Side-chain swaps in a nanobody against a KEOPS complex subunit

The starting design is a 119-residue nanobody that sits against a largely helical face of a KEOPS complex subunit from Candidatus Marsarchaeota.

Target: MEAKWHLNLKMFFNDRILASKVNKILLVDVKDLPPDTTFEQKVCDTLLIVQCSSRSSKTFRSTIDSFLEDLQLCLKILVDKE

Starting design: QVQLQESGGGLVQPGGSLRLSCAASGFDFSKRHMYWVRQAPEKGLEWVSTILAEDDDTFYKDSVKGRFTVSRDNAKNTLYLQMNSLKPEDAAQYYCATGRGPFGALGYRGQGTQVTVSS

Folding the sequences together gives this model.
Amino acid sequence: MEAKWHLNLKMFFNDRILASKVNKILLVDVKDLPPDTTFEQKVCDTLLIVQCSSRSSKTFRSTIDSFLEDLQLCLKILVDKE
Amino acid sequence: QVQLQESGGGLVQPGGSLRLSCAASGFDFSKRHMYWVRQAPEKGLEWVSTILAEDDDTFYKDSVKGRFTVSRDNAKNTLYLQMNSLKPEDAAQYYCATGRGPFGALGYRGQGTQVTVSS
């Protein structure tokens, strides 16, 4: 597979419980990706790793935008509670 | 096709209680995180509560914690919000929500149900 667009994101959290809950909330929604796009997400201790690649600039941008929106909501839920 | 329909809103006095329901169809309800959000006039959309898919872990906005309880009945594909000790600032249009496609935790919402708290 010859993807043109790539993102590798590493997020360090203050504790493993927070990292695990963030990973759990975000993972449920990744199952219906378009076939030209891959998205992997995994957690190890306090580190959450996200890898995204796509042949399509449009799909890559929309996937990353949506992920970041979900991350922002997730942090609001777990940290800010506002 | 995803459908969400809220009900149970109404007019209540301060300190009163309401129980909101959200009937869901068109997706695997038990596999989705579910959210309650609300919107008061002239204000943006405000997150209220979340219940997670696998373990039914729950989260609340600080201002409603201890007063509101979110729950779900996967057999009936129904999400609930029990609202106790209602305050005037809780008055809003309430929506249940879930994600759209790969991401978008609030991508699907119903038409909402109105909660009015009169002094």

All structures and binding effects here are computed, not measured, and may be mistaken. Residues are numbered sequentially along each chain, not by an antibody scheme, and belong to the binder unless marked as the target's.

In CDR3, F103 nestles among target F39, T63, S66 and F67, while the backbones of G104 and A105 hydrogen-bond to target D70. H33 and L52 cover target I25, and Y35, W47, F59 and L106 spread over target L73, I77 and L78. D55 pairs with target K24, and framework K61 and D62 meet the target's C-terminus. Each mutant is made from, and compared with, the parent sequence, meaning the best design so far.

1. G104 in CDR3 bonds to target D70 through its backbone. Is the nanobody a worse binder after G104->P? Prediction: Yes, it should bind worse. No reliable pose emerges. Proline lacks a backbone NH and restricts the loop's shape, so it probably disrupts the bond to that carboxylate.

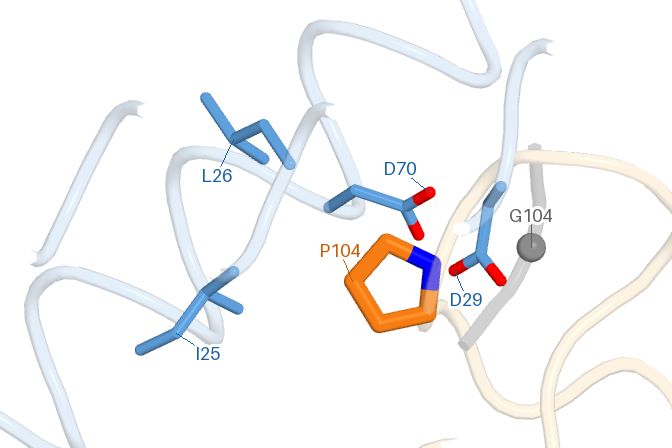
G104->P laid onto the parent's pose, with the old side chain gray, the new one orange, and target I25, L26, D29 and D70 blue. The close-ups each come from a single predicted structure, whose polar contacts are dashed; the text follows the consensus of the predictions, so the two can differ.

2. H33 in CDR1 rests against target I25 and hydrogen-bonds to its backbone. Might H33->Q be expected to bind more poorly? Prediction: Yes, poorer binding is expected. The mutant's placement is uncertain. Glutamine can also form hydrogen bonds, but may not reproduce the fit of a compact, flat ring.

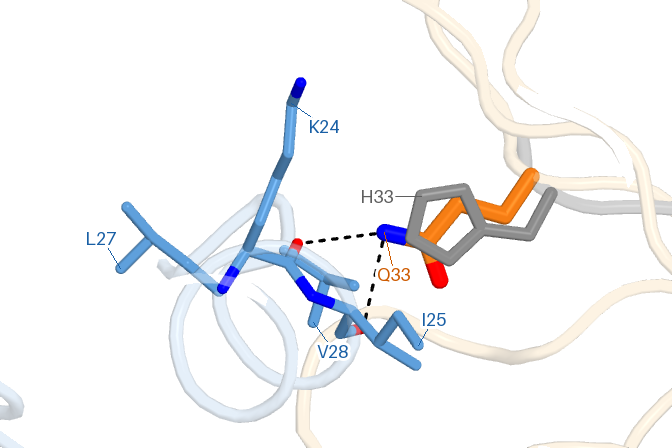
H33->Q with target K24, I25, L27 and V28.

3. F59 in CDR2 lies against target I77 and L78. Where does F59->Y land relative to the parent sequence? Prediction: Above it, and Y59 is carried forward. Tyrosine touches the same residues, so the contacts do not explain the gain. Its hydroxyl may suit a partly exposed edge while the ring preserves the packing.

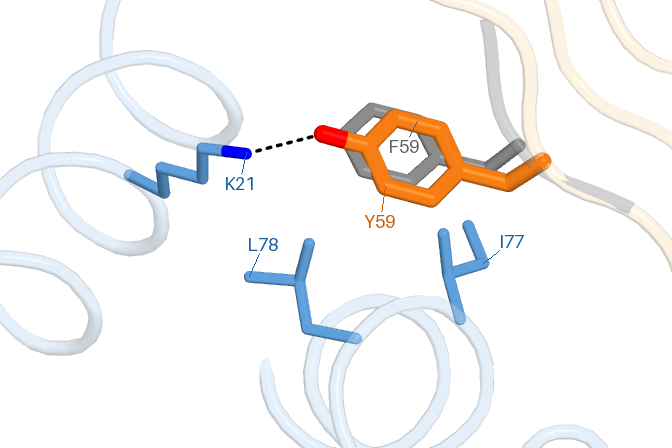
F59->Y with target K21, I77 and L78.

4. A105 in CDR3 makes a backbone hydrogen bond to target D70. Should A105->S be prioritized when choosing binders to make? Prediction: No, deprioritize it; computed binding falls. Serine bonds to target S66 instead, and the pose shifts. F103 trades target F39 for target L73, Y35 leaves target L73, and P102 leaves target L33. The hydroxyl seems to draw the loop into a less favorable arrangement.

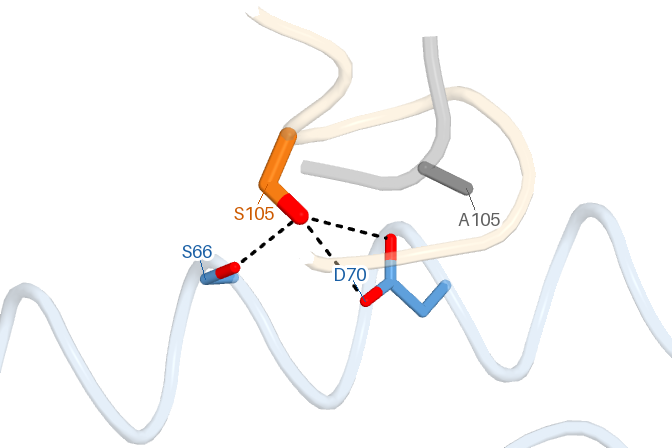
A105->S with target S66 and D70, the parent laid onto the new pose.

5. K31 in CDR1 has no lasting contact with the target. Would K31->F help or hurt the interaction? Prediction: It is expected to hurt. Phenylalanine only grazes target D29. The swap probably leaves a greasy ring exposed while removing a positive charge near an acidic loop.

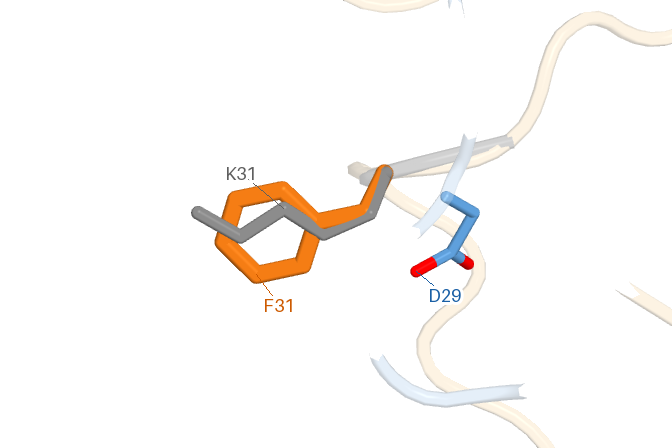
K31->F with target D29, the parent laid onto the new pose.

6. L52 in CDR2 leans on target I25. Does L52->W make a worse binder than the parent sequence? Prediction: Yes, it should bind far worse. No dependable pose is found. The bulky indole likely overfills a space that accommodates leucine.

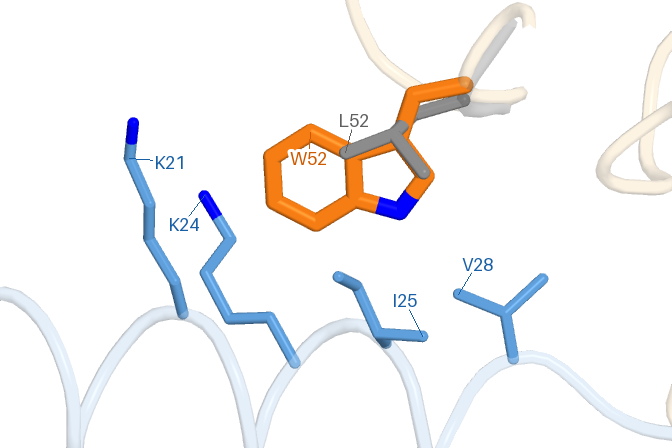
L52->W with target K21, K24, I25 and V28.

7. Y59 covers target I77 and L78. Might the Y59->V mutant bind more poorly? Prediction: Yes, much poorer binding is expected. Its position on the target is unresolved. Valine is hydrophobic but probably too short to span the surface that a ring covers.

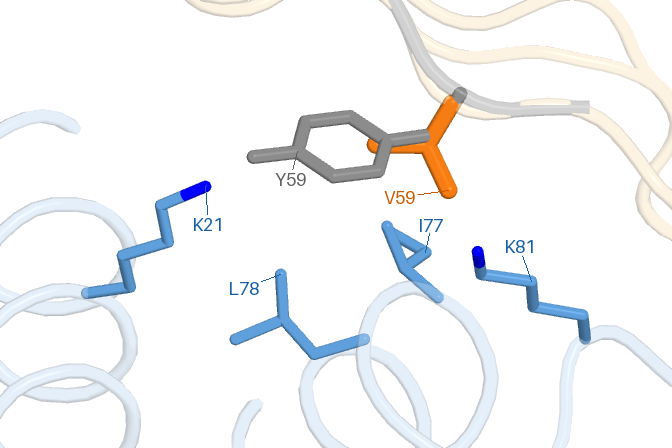
Y59->V laid onto the parent's pose, with target K21, I77, L78 and K81.

8. G104 has no side chain and holds target D70 with its backbone. Where does G104->N land against the parent sequence? Prediction: Above it, and N104 is kept. The backbone bond survives, while P102 now reaches target D32 and F103 reaches target V28. Asparagine tolerates many turn shapes that glycine adopts but is less flexible, so it may steady the loop.

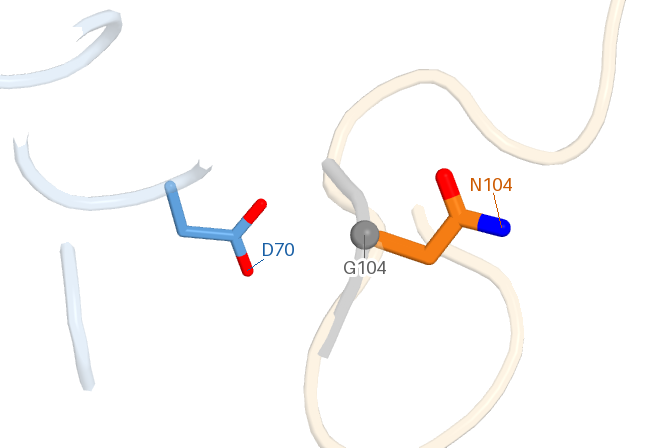
G104->N with target D70.

9. T50 in CDR2 touches target I77. Does T50->Q deserve priority? Prediction: No; modelled binding falls. Glutamine still touches target I77, but H33 loses a hydrogen bond to the backbone of target K24, and F103 loses target V28. The longer side chain may nudge the interface out of alignment.

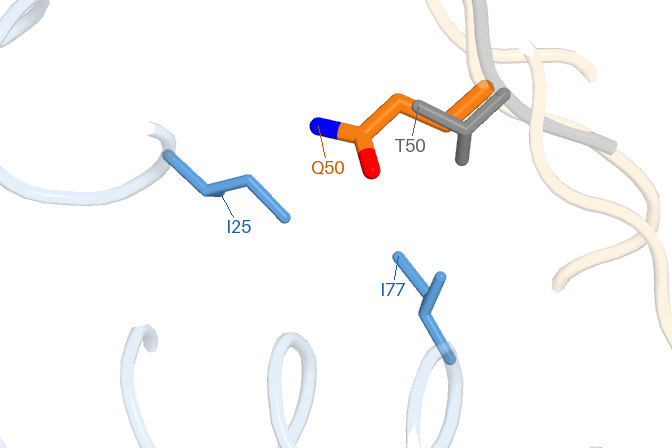
T50->Q with target I25 and I77.

10. D57 in CDR2 has no consistent target partner in this parent. Would D57->R help or hurt? Prediction: It should hurt greatly. Arginine sits close to target K21, and F103 loses target V28. Repulsion is the likely cause, since a positive charge replaces a negative one beside a lysine.

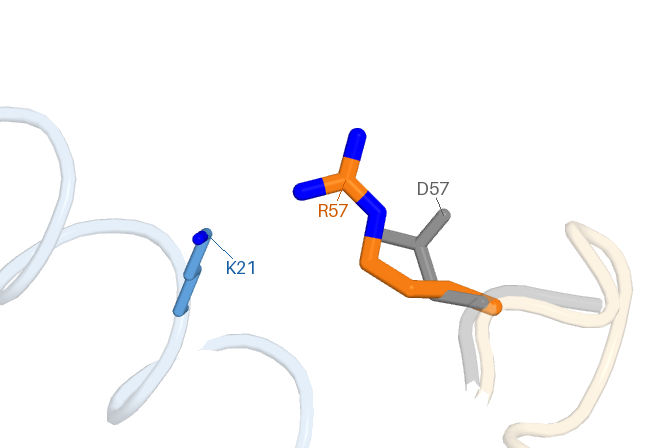
D57->R with target K21.

11. Y35 in CDR1 presses against target L73 and I77. Is the binder worse after Y35->W? Prediction: Yes, its computed binding is weaker. Tryptophan keeps both contacts and adds target I25, but W47, P102 and F103 lose target K76, D32 and V28, respectively. The larger ring may gain local contact by propping other parts of the interface apart.

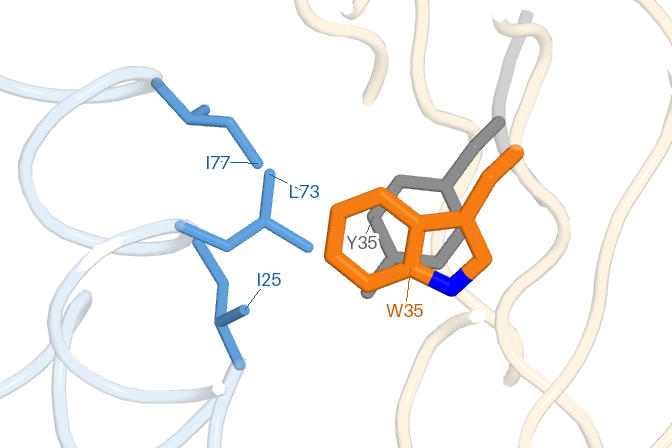
Y35->W with target I25, L73 and I77.

12. The ring of Y59 rests on target I77 and L78. Might Y59->T be expected to weaken binding? Prediction: Yes, far weaker binding is expected. The mutant cannot be placed with confidence. Threonine offers a hydroxyl without a ring, and together with the valine result this suggests that the broad aromatic surface is what matters.

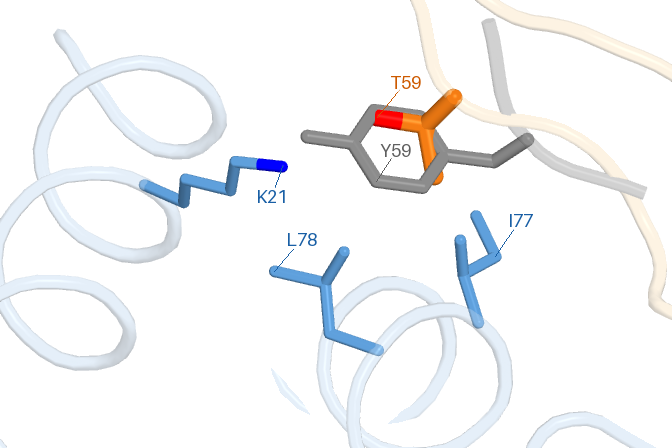
Y59->T with target K21, I77 and L78.

13. In this parent, H33 touches target I25 and hydrogen-bonds to the backbone of target K24. Where does H33->F land relative to the parent sequence? Prediction: Far below it. There is no trustworthy pose to inspect. Phenylalanine's ring cannot make that bond, so, taking glutamine into account, the site appears to need both histidine's shape and its polarity.

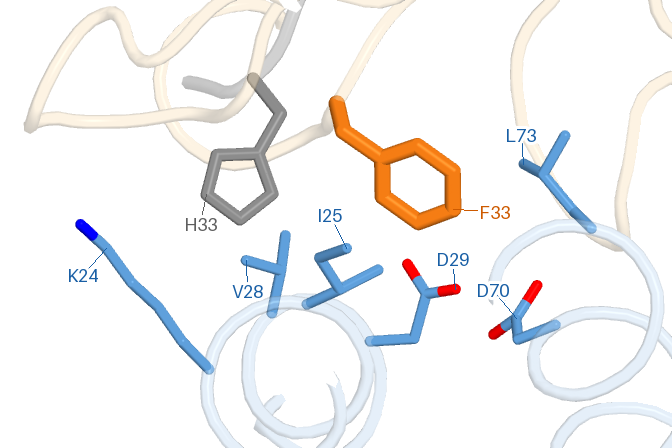
H33->F with target K24, I25, V28, D29, D70 and L73.

14. P102 in CDR3 sits against target D32 and L33. Should P102->S be prioritized? Prediction: There is no particular reason to; modelled binding is about unchanged, and proline stays. S102 hydrogen-bonds to the backbone of target D29 and, through its own backbone, to target D32. K61 gains contact with target E82, while F103 loses target V28. The new bonds may merely offset the lost packing.

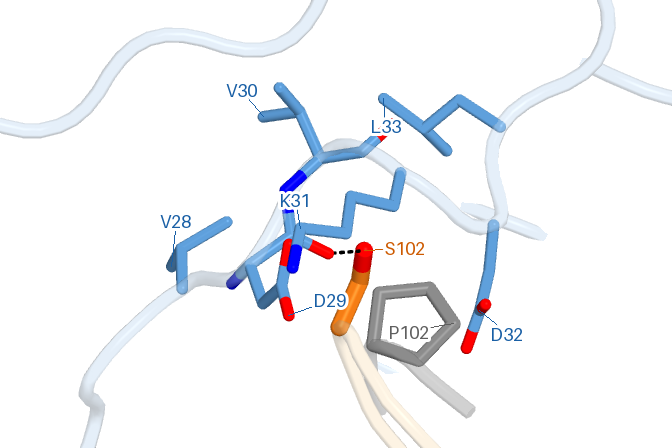
P102->S with the target's V28, D29, V30, K31, D32 and L33.

15. P102 still contacts target D32 and L33. Would P102->N help or hurt the interaction? Prediction: Neither, really, so the parent sequence stands. Asparagine finds no stable partner, though K61 again picks up target E82. Proline's packing therefore seems to contribute little.

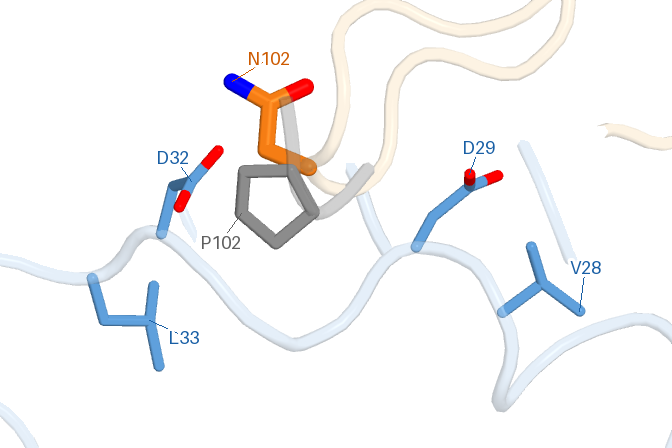
P102->N with target V28, D29, D32 and L33.

16. P102 meets the target loop at D32 and L33. Is the nanobody a worse binder after P102->R? Prediction: No, it should bind better, and R102 joins the parent sequence. Arginine lies along target L27 and F39, hydrogen-bonds to target Q41 and the backbone of target L26, and bonds to target D32 through its own backbone. K31 now forms a salt bridge with target D29, H33 bonds to the backbone of target L27, and N104 bonds to target S66, although W47 loses target K76 and F103 loses target V28. Arginine's length probably lets it reach partners that shorter residues miss.

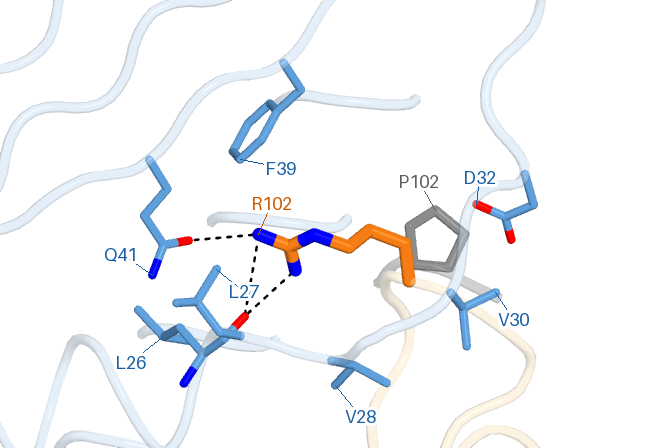
P102->R with target L26, L27, V28, V30, D32, F39 and Q41.

17. D57 now forms a salt bridge with target K24. Might D57->E bind more poorly? Prediction: No; binding should be similar, and aspartate stays. Glutamate bridges to both target K21 and K24. Given the arginine result, the sign of the charge seems more important than an extra, probably exposed, salt bridge.

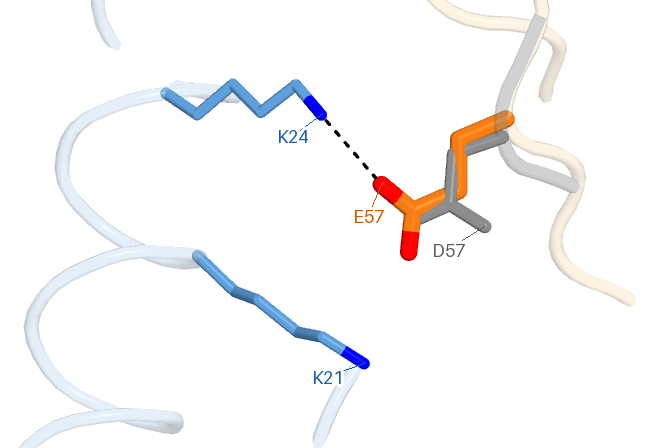
D57->E with target K21 and K24.

18. K31 pairs with target D29. Where does K31->R land relative to the parent sequence? Prediction: On par, so lysine remains. Arginine makes the same salt bridge, suggesting that either positive side chain serves.

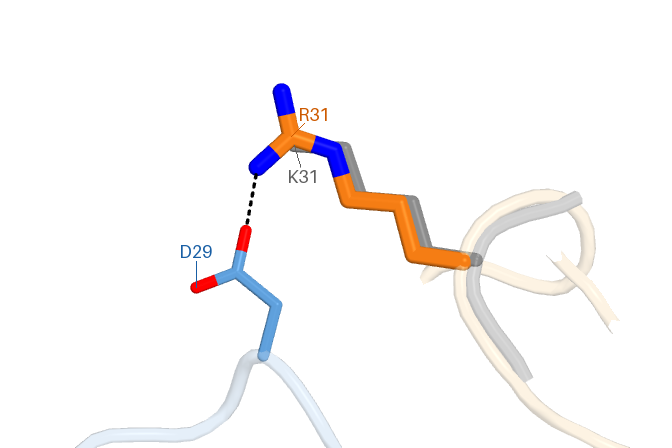
K31->R with target D29.

19. N104 hydrogen-bonds to target S66 and, through its backbone, to target D70. Should N104->T be a priority to make? Prediction: No, deprioritize it; predicted binding falls. Threonine keeps the backbone bond but not the one to target S66, and both H33 and R102 lose target L27. A side chain branched so near the backbone may fit this turn poorly.

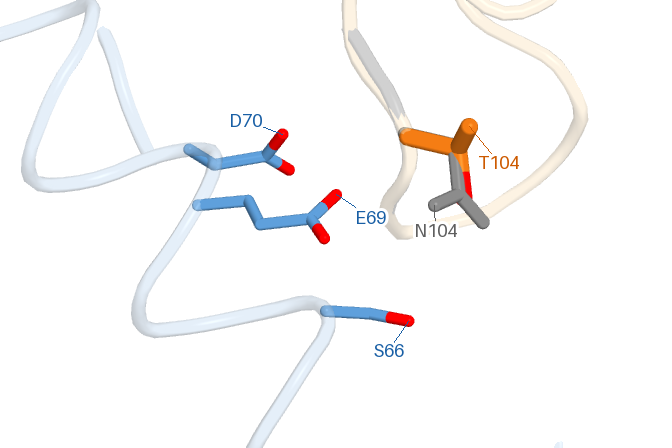
N104->T with target S66, E69 and D70.

The best design overall carries F59->Y + G104->N + P102->R. It is predicted to bind far better than the starting design, and its interface is modelled with confidence.

Final design: QVQLQESGGGLVQPGGSLRLSCAASGFDFSKRHMYWVRQAPEKGLEWVSTILAEDDDTYYKDSVKGRFTVSRDNAKNTLYLQMNSLKPEDAAQYYCATGRGRFNALGYRGQGTQVTVSS

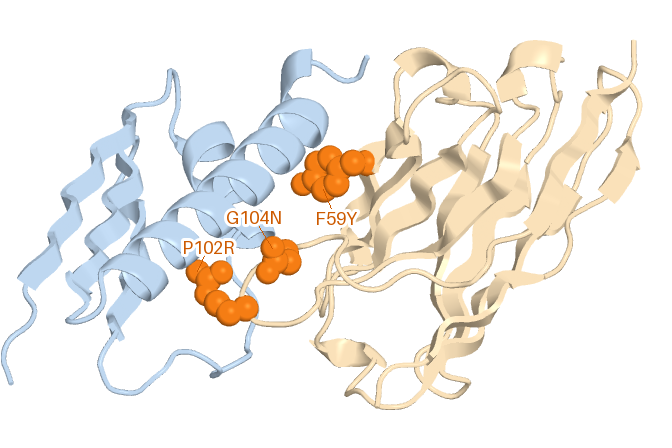
The whole final complex, with the target pale blue, the binder pale orange, and the side chains that differ from the start as orange spheres.

The predictions favor a CDR3 that combines packing with hydrogen bonds. That means a long arginine at 102 reaching target L26, L27, F39 and Q41, asparagine at 104 and alanine at 105, with the backbones of the latter two holding target D70. F103 sits among target F39, T63, S66 and F67, though no swap tests it. Proline or threonine at 104 and serine at 105 are best avoided.

Across the hydrophobic patch of target I25, L73, I77 and L78, the predictions favor a close fit over added bulk: histidine at 33, tyrosine at 35, threonine at 50, leucine at 52 and an aromatic ring, preferably tyrosine, at 59. They disfavor glutamine or phenylalanine at 33, tryptophan at 35 or 52, glutamine at 50, and short branched residues at 59.

At the rim they favor complementary charge: lysine or arginine rather than phenylalanine at 31, facing target D29, and aspartate or glutamate rather than arginine at 57, facing target K21 and K24.